Researcher: The target is a DUF211 domain-containing protein from Candidatus Nanohaloarchaeota archaeon SVXNc.

Target sequence: MSKLRRVVLDVLKPHDPEILEFAQKTSELEGVKGTNTTLVENEKDVEKIKITVEGDGFSFEKVKETVENLGGSIHGIDQAICGERLVEEVSTPQD

Starting minibinder sequence: NLYAKLSEKEKEKEKYRTHKVIVKLQGQKRKVEKAPASEKDKKVKEEQLELLDEFIDLYREILEKIESS

Computed backbone of the complex, before any changes:
């Protein structure tokens, strides 16, 4: 049993790299099955994106490091799910 | 520091939100610390506390970045 099965992050990023690269690099991490990235809001100099990382047990610190290496800044955690633990609050702005 | 690129209204909003989240997480940590734990539940409790510490550290970093922007 690893640390996380899902984490939903609010991230500030520069206009480059594109959201696809964030998804690709986080998906390469050990224990990650896939990543969804969604553009939430476009400011003049920064983009606000939501990153959902899912897997079988991955390190929060490795996800954080990956996002930061791409020039992103995590400014919030909206959800965290651990595998065999009680479910955390599930609140995702989804349509 | 990408927070320097946000508007002043956005920075103020994020500063207040970040502080509130830190307080909430510290409260959750105290709750987990006080909860009785069987030997089987000790591993779960330790993992919870570790994640809560990592999250608190993240939000402290966020607050520092906003304040230094």
């Amino acid at each position: 049993m690893s640390k996380l099965r899902r984490v939903v992050l609010d991230v500030l990023k520069p206009h480059d790299p594109e959201i696809l690269e964030f998804a690709q690099k986080t998906s390469e991490l050990e224990g990650v099955k896939g990543t969804n990235t969604t553009l939430v809001e476009n400011e003049k100099d920064v983009e606000k994106i939501k990153i959902t990382v899912e897997g079988d047990g991955f390190s929060f610190e490795k996800v954080k490091e990956t996002v930061e290496n791409l020039g992103g800044s995590i400014h919030g955690i909206d959800q965290a799910i651990c595998g065999e633990r009680l479910v955390e609050e599930v609140s995702t702005p989804q349509d | 520091n990408l927070y320097a690129k946000l508007s002043e209204k956005e920075k103020e909003k994020e500063k207040y939100r970040t502080h509130k989240v830190i307080v909430k997480l510290q409260g959750q940590k105290r709750k987990v610390e006080k909860a009785p734990a069987s030997e089987k539940d000790k591993k779960v409790k330790e993992e919870q506390l570790e994640l809560l510490d990592e999250f608190i550290d993240l939000y402290r970093e966020i607050l520092e970045k906003i304040e230094s922007s």

Modeller: All structures and binding outcomes here are computed predictions, not measurements.

Researcher: With the starting binder as the template, what does L58W do?

Modeller: The predicted effect is strongly negative. Binder Leu58, on helix 2, nestles against the target's Lys64, Ile74 and Ile77. With tryptophan, no reliable binding arrangement emerges, suggesting that the ring is too bulky there.

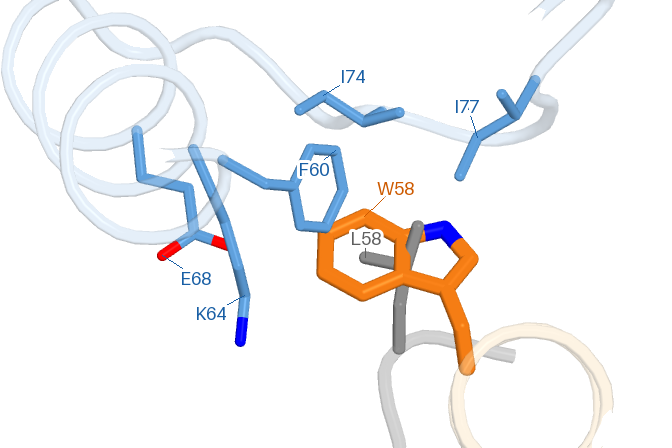
L58W, with the old side chain gray, the new one orange, and target residues including Lys64, Ile74 and Ile77 blue. Throughout, dashed lines are the polar contacts of just the one model drawn; the text counts only contacts that most of the models share.

Researcher: What about Q48S?

Modeller: The predicted effect is neutral. Binder Gln48, on helix 2, only grazes target Arg85, so little seems lost when serine makes no lasting contact.

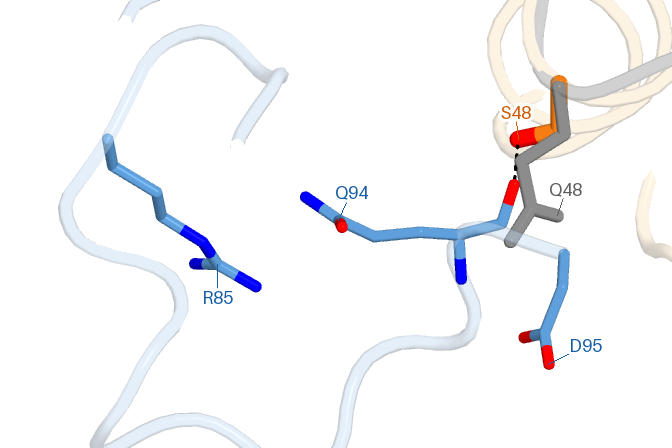
Q48S with target Arg85, Gln94 and Asp95.

Researcher: And E14L+E61L?

Modeller: This variant matches the template in silico. On helix 1, binder Leu14 rests against target His75, which glutamate only brushed, while the helix 2 swap removes a salt bridge to target Lys64. Gain and loss may cancel.

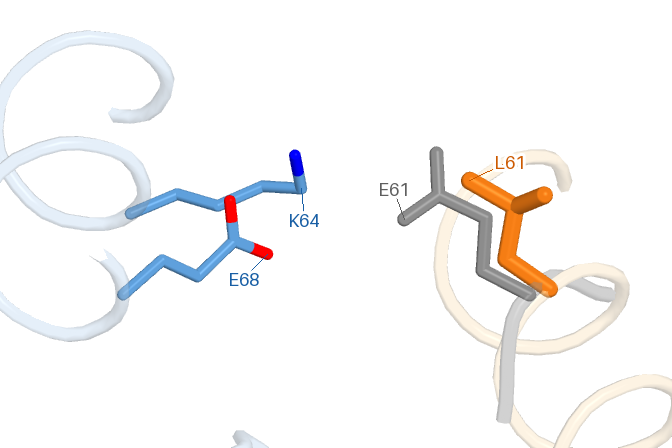
E61L with target Lys64 and Glu68.

Researcher: How does Q48D+E54Q fare?

Modeller: No real change is predicted. Binder Asp48 gains a hydrogen bond to target Ser2 and a salt bridge to Arg85. Further along helix 2, Gln54 removes a like-charge pairing with target Glu61 but gives up contact with Phe60. The attractive-looking chemistry brings no net benefit.

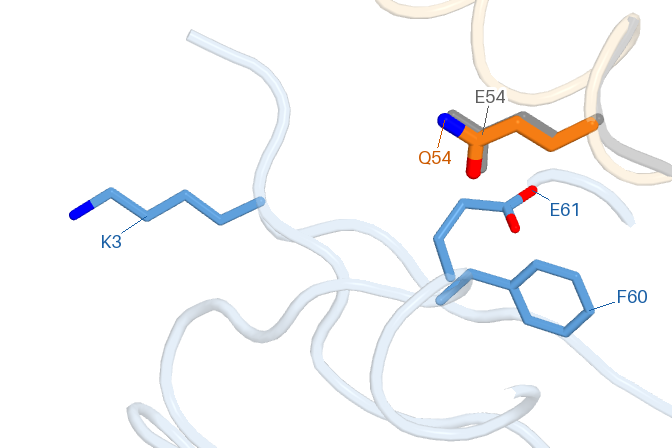
E54Q with target Lys3, Phe60 and Glu61.

Researcher: What happens with E50D+Y59I?

Modeller: It performs like the template in silico. Binder position 50 has no steady partner either way. Isoleucine loses binder Tyr59's contacts with target Gly76 and Ile77, including a backbone hydrogen bond. However, the binder docks differently, so tyrosine may still matter in the original arrangement.

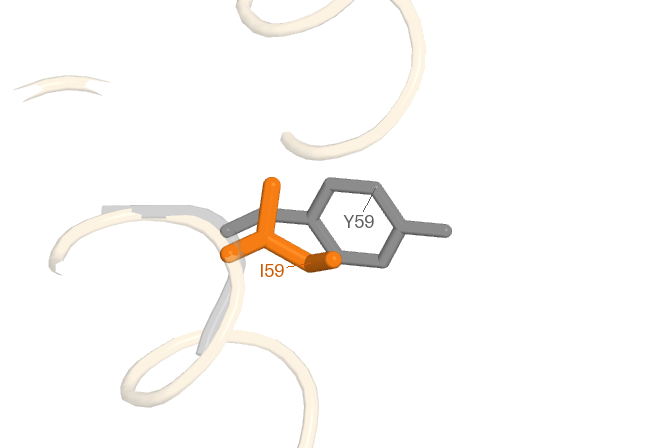
Y59I, with the old binder overlaid on the new pose.

Researcher: And L58Y?

Modeller: It underperforms badly in silico. Leucine's fit against target Lys64, Ile74 and Ile77 gives way to no dependable pose, as with tryptophan. Large aromatics probably overfill this spot.

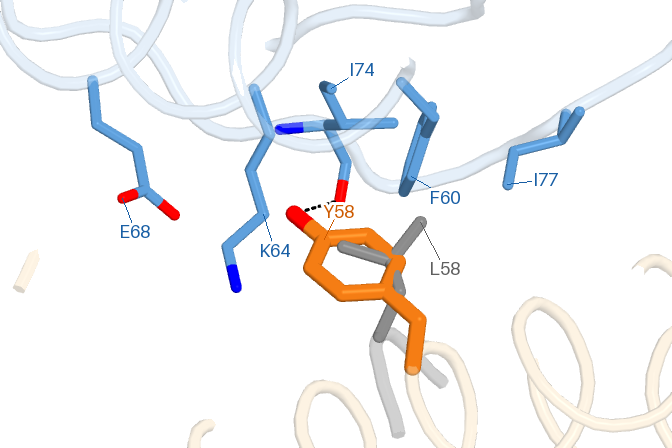
L58Y with target Lys64, Ile74 and Ile77.

Researcher: What does V21S do?

Modeller: The predicted effect is positive, and this variant becomes the template. Neither side chain at this helix 1 position steadily touches the target. Elsewhere, binder Arg17 gains a salt bridge to target Asp10, and binder Leu51 reaches target Cys82, so the benefit may be indirect.

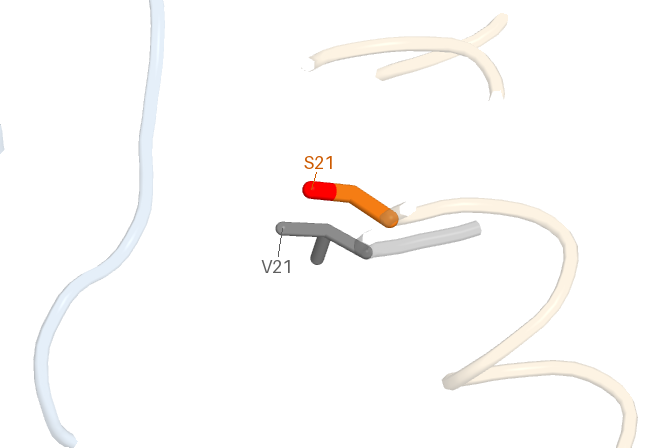
V21S, with no target residue near enough to draw.

Researcher: How about L2M+E10D?

Modeller: It underperforms the new template in silico. In the binder's opening loop, Met2 keeps most of leucine's contacts, trading target Gly72 for Ser73, while binder Asp10 avoids the like charge of target Glu43. Losses elsewhere, including binder Arg17's salt bridge and Glu14's hydrogen bond to target His75, may explain the drop. Neither swap can be blamed alone.

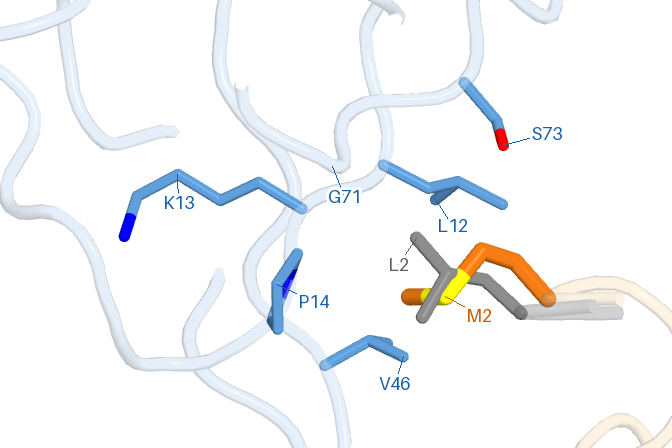
L2M with target Leu12, Pro14, Val46 and Ser73.

Researcher: And L2I+E61W?

Modeller: Here the predicted effect is negative and large. Binder Ile2 still lies against target Leu12, Lys13, Pro14 and Val46 but misses Gly72. Binder Trp61 exchanges the salt bridge to target Lys64 for contact with Glu68. Losing that bridge was tolerated in E14L+E61L, so tryptophan's bulk or isoleucine's branching may matter more.

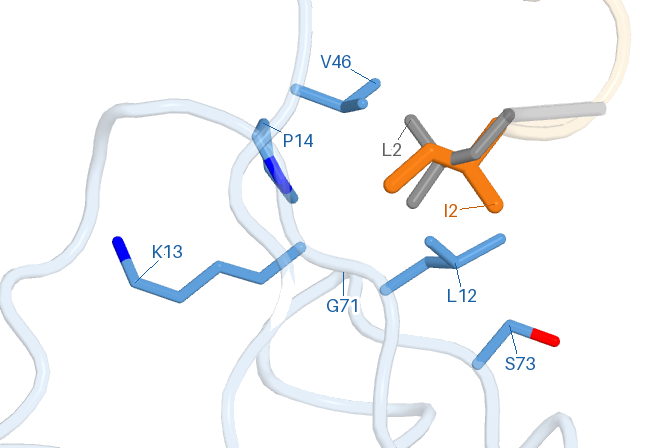
L2I with target Leu12, Lys13, Pro14 and Val46.

Researcher: What comes of L51F+L58E?

Modeller: It ties with the template in silico. Binder Phe51 keeps leucine's contacts with target Ser2, Leu4 and Cys82 and adds Lys3. Binder Glu58 loses target Ile74 and sits near the like-charged Glu68, but retains Ile77 and forms a salt bridge with Lys64. A flexible, charged side chain apparently fits at 58, at least alongside Phe51.

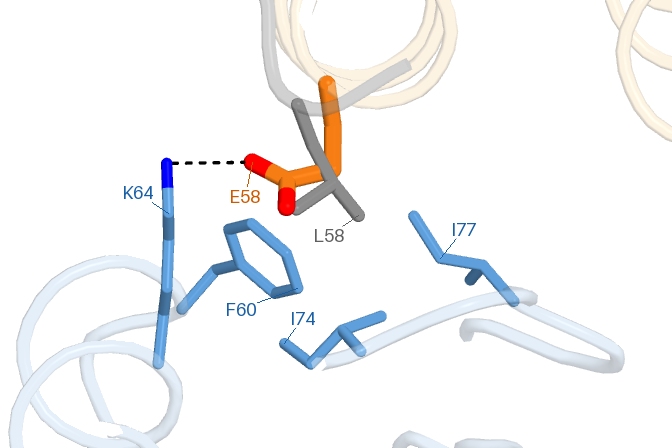
L58E with target Phe60, Lys64, Ile74 and Ile77.

Researcher: What about E50K?

Modeller: Its predicted effect is neutral. Binder Glu50 merely skims target Met1 and Ser2, and lysine finds no lasting partner, so charge seems unimportant at this edge of helix 2.

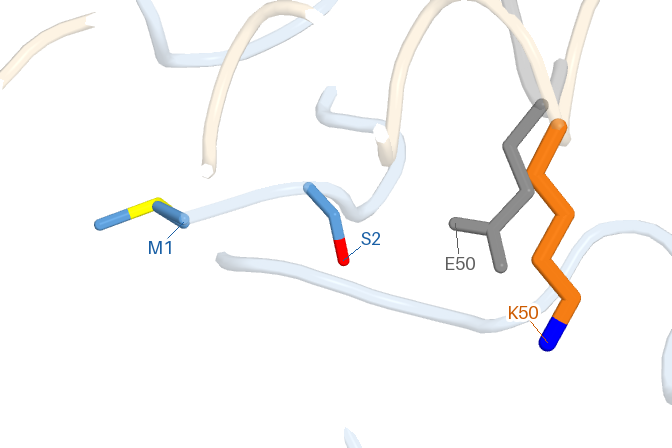
E50K with target Met1 and Ser2.

Researcher: And R17E?

Modeller: The variant stays level in silico. On helix 1, glutamate loses arginine's salt bridge to target Asp10 and hydrogen bond to His75. The binder also settles differently, and the contacts do not explain the tie.

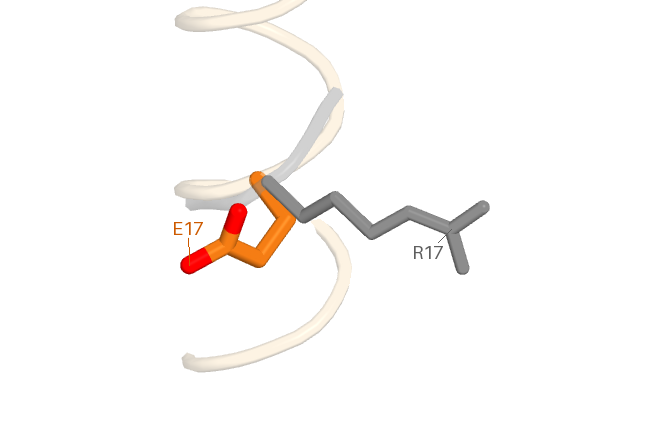
R17E, with the old binder superimposed on the new pose.

Researcher: How does F55V+I62L do?

Modeller: The predicted effect is negative. On helix 2, binder Phe55 spans target Phe60, Ile77 and Ala80, whereas valine reaches only Ile77. Binder position 62 touches target His75 either way. Reduced hydrophobic coverage is a plausible cause, though the swaps are not separated.

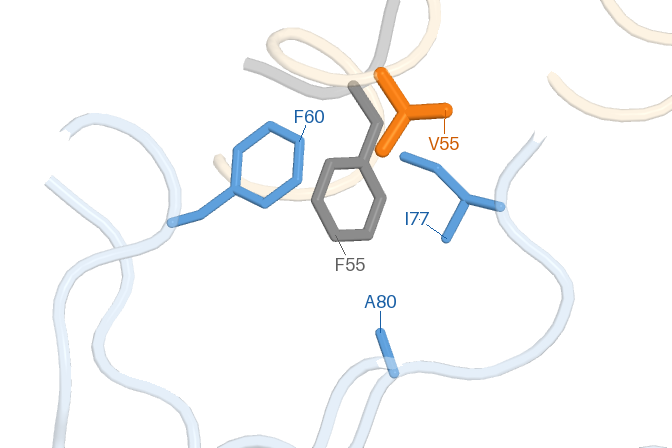
F55V with target Phe60, Ile77 and Ala80.

Researcher: What about Y3F+E54Q?

Modeller: This variant outperforms the template in silico and replaces it. In the binder's loop, Phe3 sheds a hydroxyl but stays against target Leu12 and His75. Binder Gln54 rests on target Glu61, which glutamate hardly touched. A less polar ring may suit the first site and a neutral amide the second, but neither earns sole credit, and E54Q gave no gain when paired with Q48D.

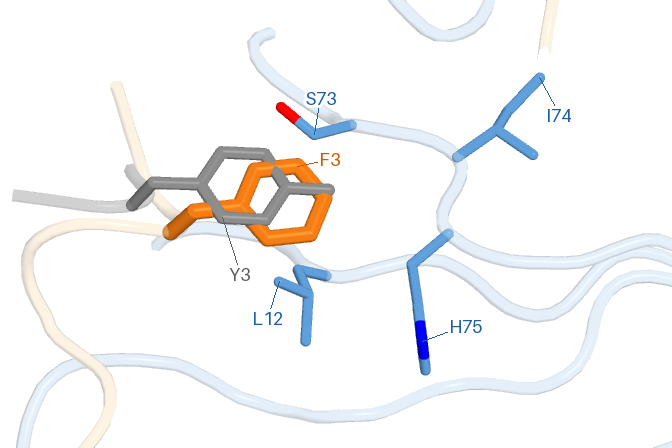
Y3F with target Leu12, Ser73, Ile74 and His75.

Researcher: And Q28L+V44I?

Modeller: Essentially no change is predicted. Binder Gln28 on helix 1 and Val44 on helix 2 only brush target Glu88 and Leu86, respectively, and their replacements hold no steady contact.

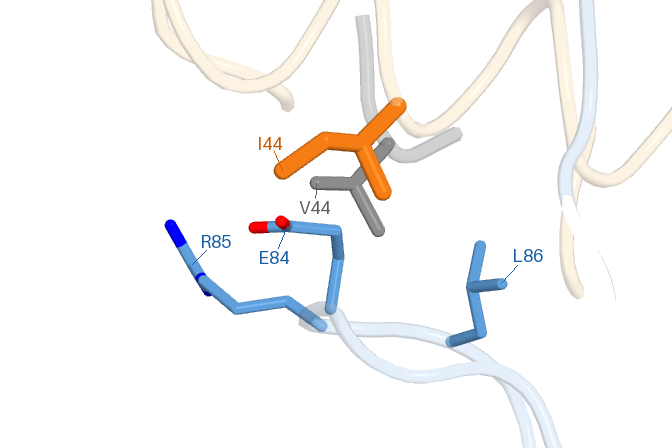
V44I with target Glu84, Arg85 and Leu86.

Researcher: How does K13R+Q28L compare?

Modeller: It is on a par with the template in silico. Binder Lys13, on helix 1, forms a salt bridge with target Asp95, whereas arginine sits near the like-charged target Lys48. Binder Leu28 again lacks a partner. These contacts leave the absence of a penalty unexplained.

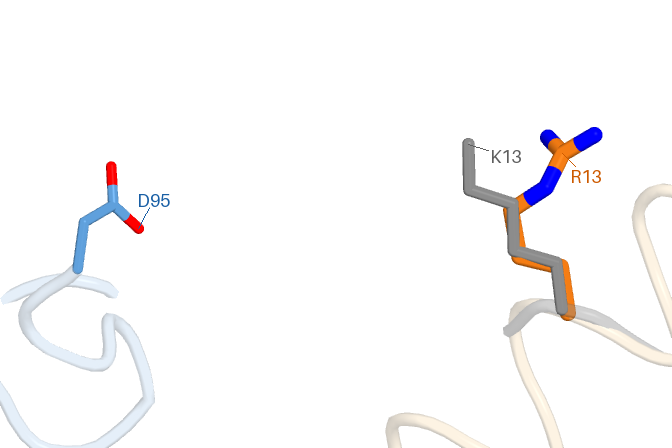
K13R with target Asp95.

Researcher: What does K5Y do?

Modeller: The predicted effect is neutral. Either side chain in this binder loop lies against target Asp45 and Val46, suggesting a permissive site.

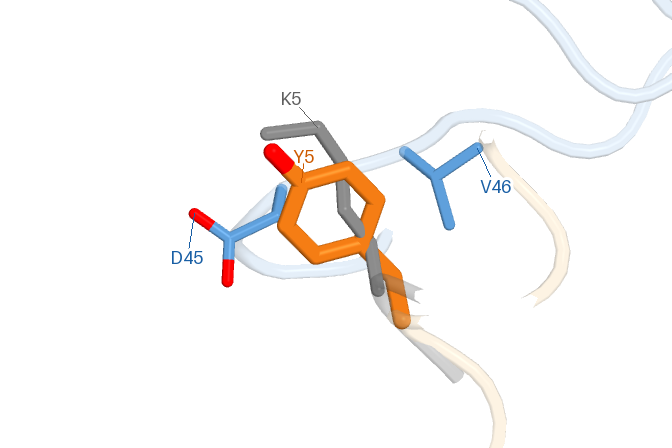
K5Y with target Asp45 and Val46.

Researcher: And F55L?

Modeller: It underperforms in silico. Binder Phe55 covers target Phe60, Ile77, Ala80 and Val87, while leucine retains only Ile77, and binder Leu58 also loses target Ile74. This swap isolates position 55, and like the valine variant it suggests that smaller hydrophobic side chains cannot span the patch.

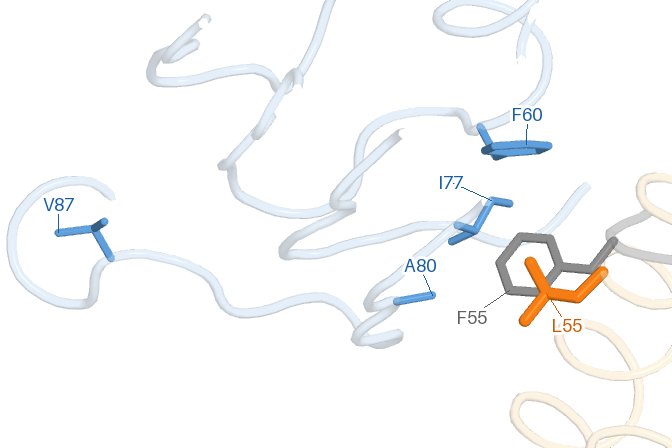
F55L with target Phe60, Ile77, Ala80 and Val87.

Researcher: Which design is best overall?

Modeller: The one carrying Y3F+V21S+E54Q. It far outperforms the start in silico, with a confidently predicted interface.

Final sequence: NLFAKLSEKEKEKEKYRTHKSIVKLQGQKRKVEKAPASEKDKKVKEEQLELLDQFIDLYREILEKIESS

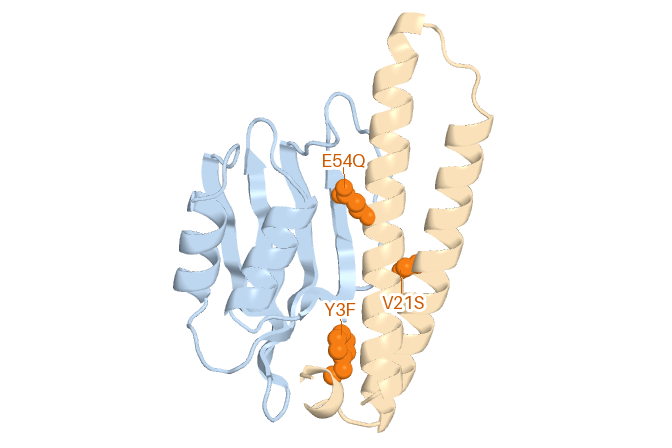
The final complex, with the target pale blue, the binder pale orange and side chains differing from the start as orange spheres.

Researcher: What does this target want from a binder?

Modeller: The predictions favor a hydrophobic face on helix 2, centred on target Ile77. Binder position 55 does best with phenylalanine among the residues tried. Leucine suits 58, where glutamate is also tolerated alongside Phe51. Around them, binder Leu51 meets target Leu4, binder Tyr59 hydrogen-bonds to the backbone of target Ile77, binder Glu61 pairs with target Lys64, and binder Ile62 touches target Ile74 and His75.

In the binder's loop, Leu2 and Phe3 form another hydrophobic contact around target Leu12. The predictions favor Phe3 together with neutral Gln54, and serine over valine at 21, away from direct contact.

They disfavor large aromatics at 58, smaller aliphatic side chains at 55, and the pairs L2M+E10D and L2I+E61W. The swaps tried at binder positions 5, 13, 28, 44, 48 and 50 leave predicted binding about the same, even when a salt bridge is added or lost.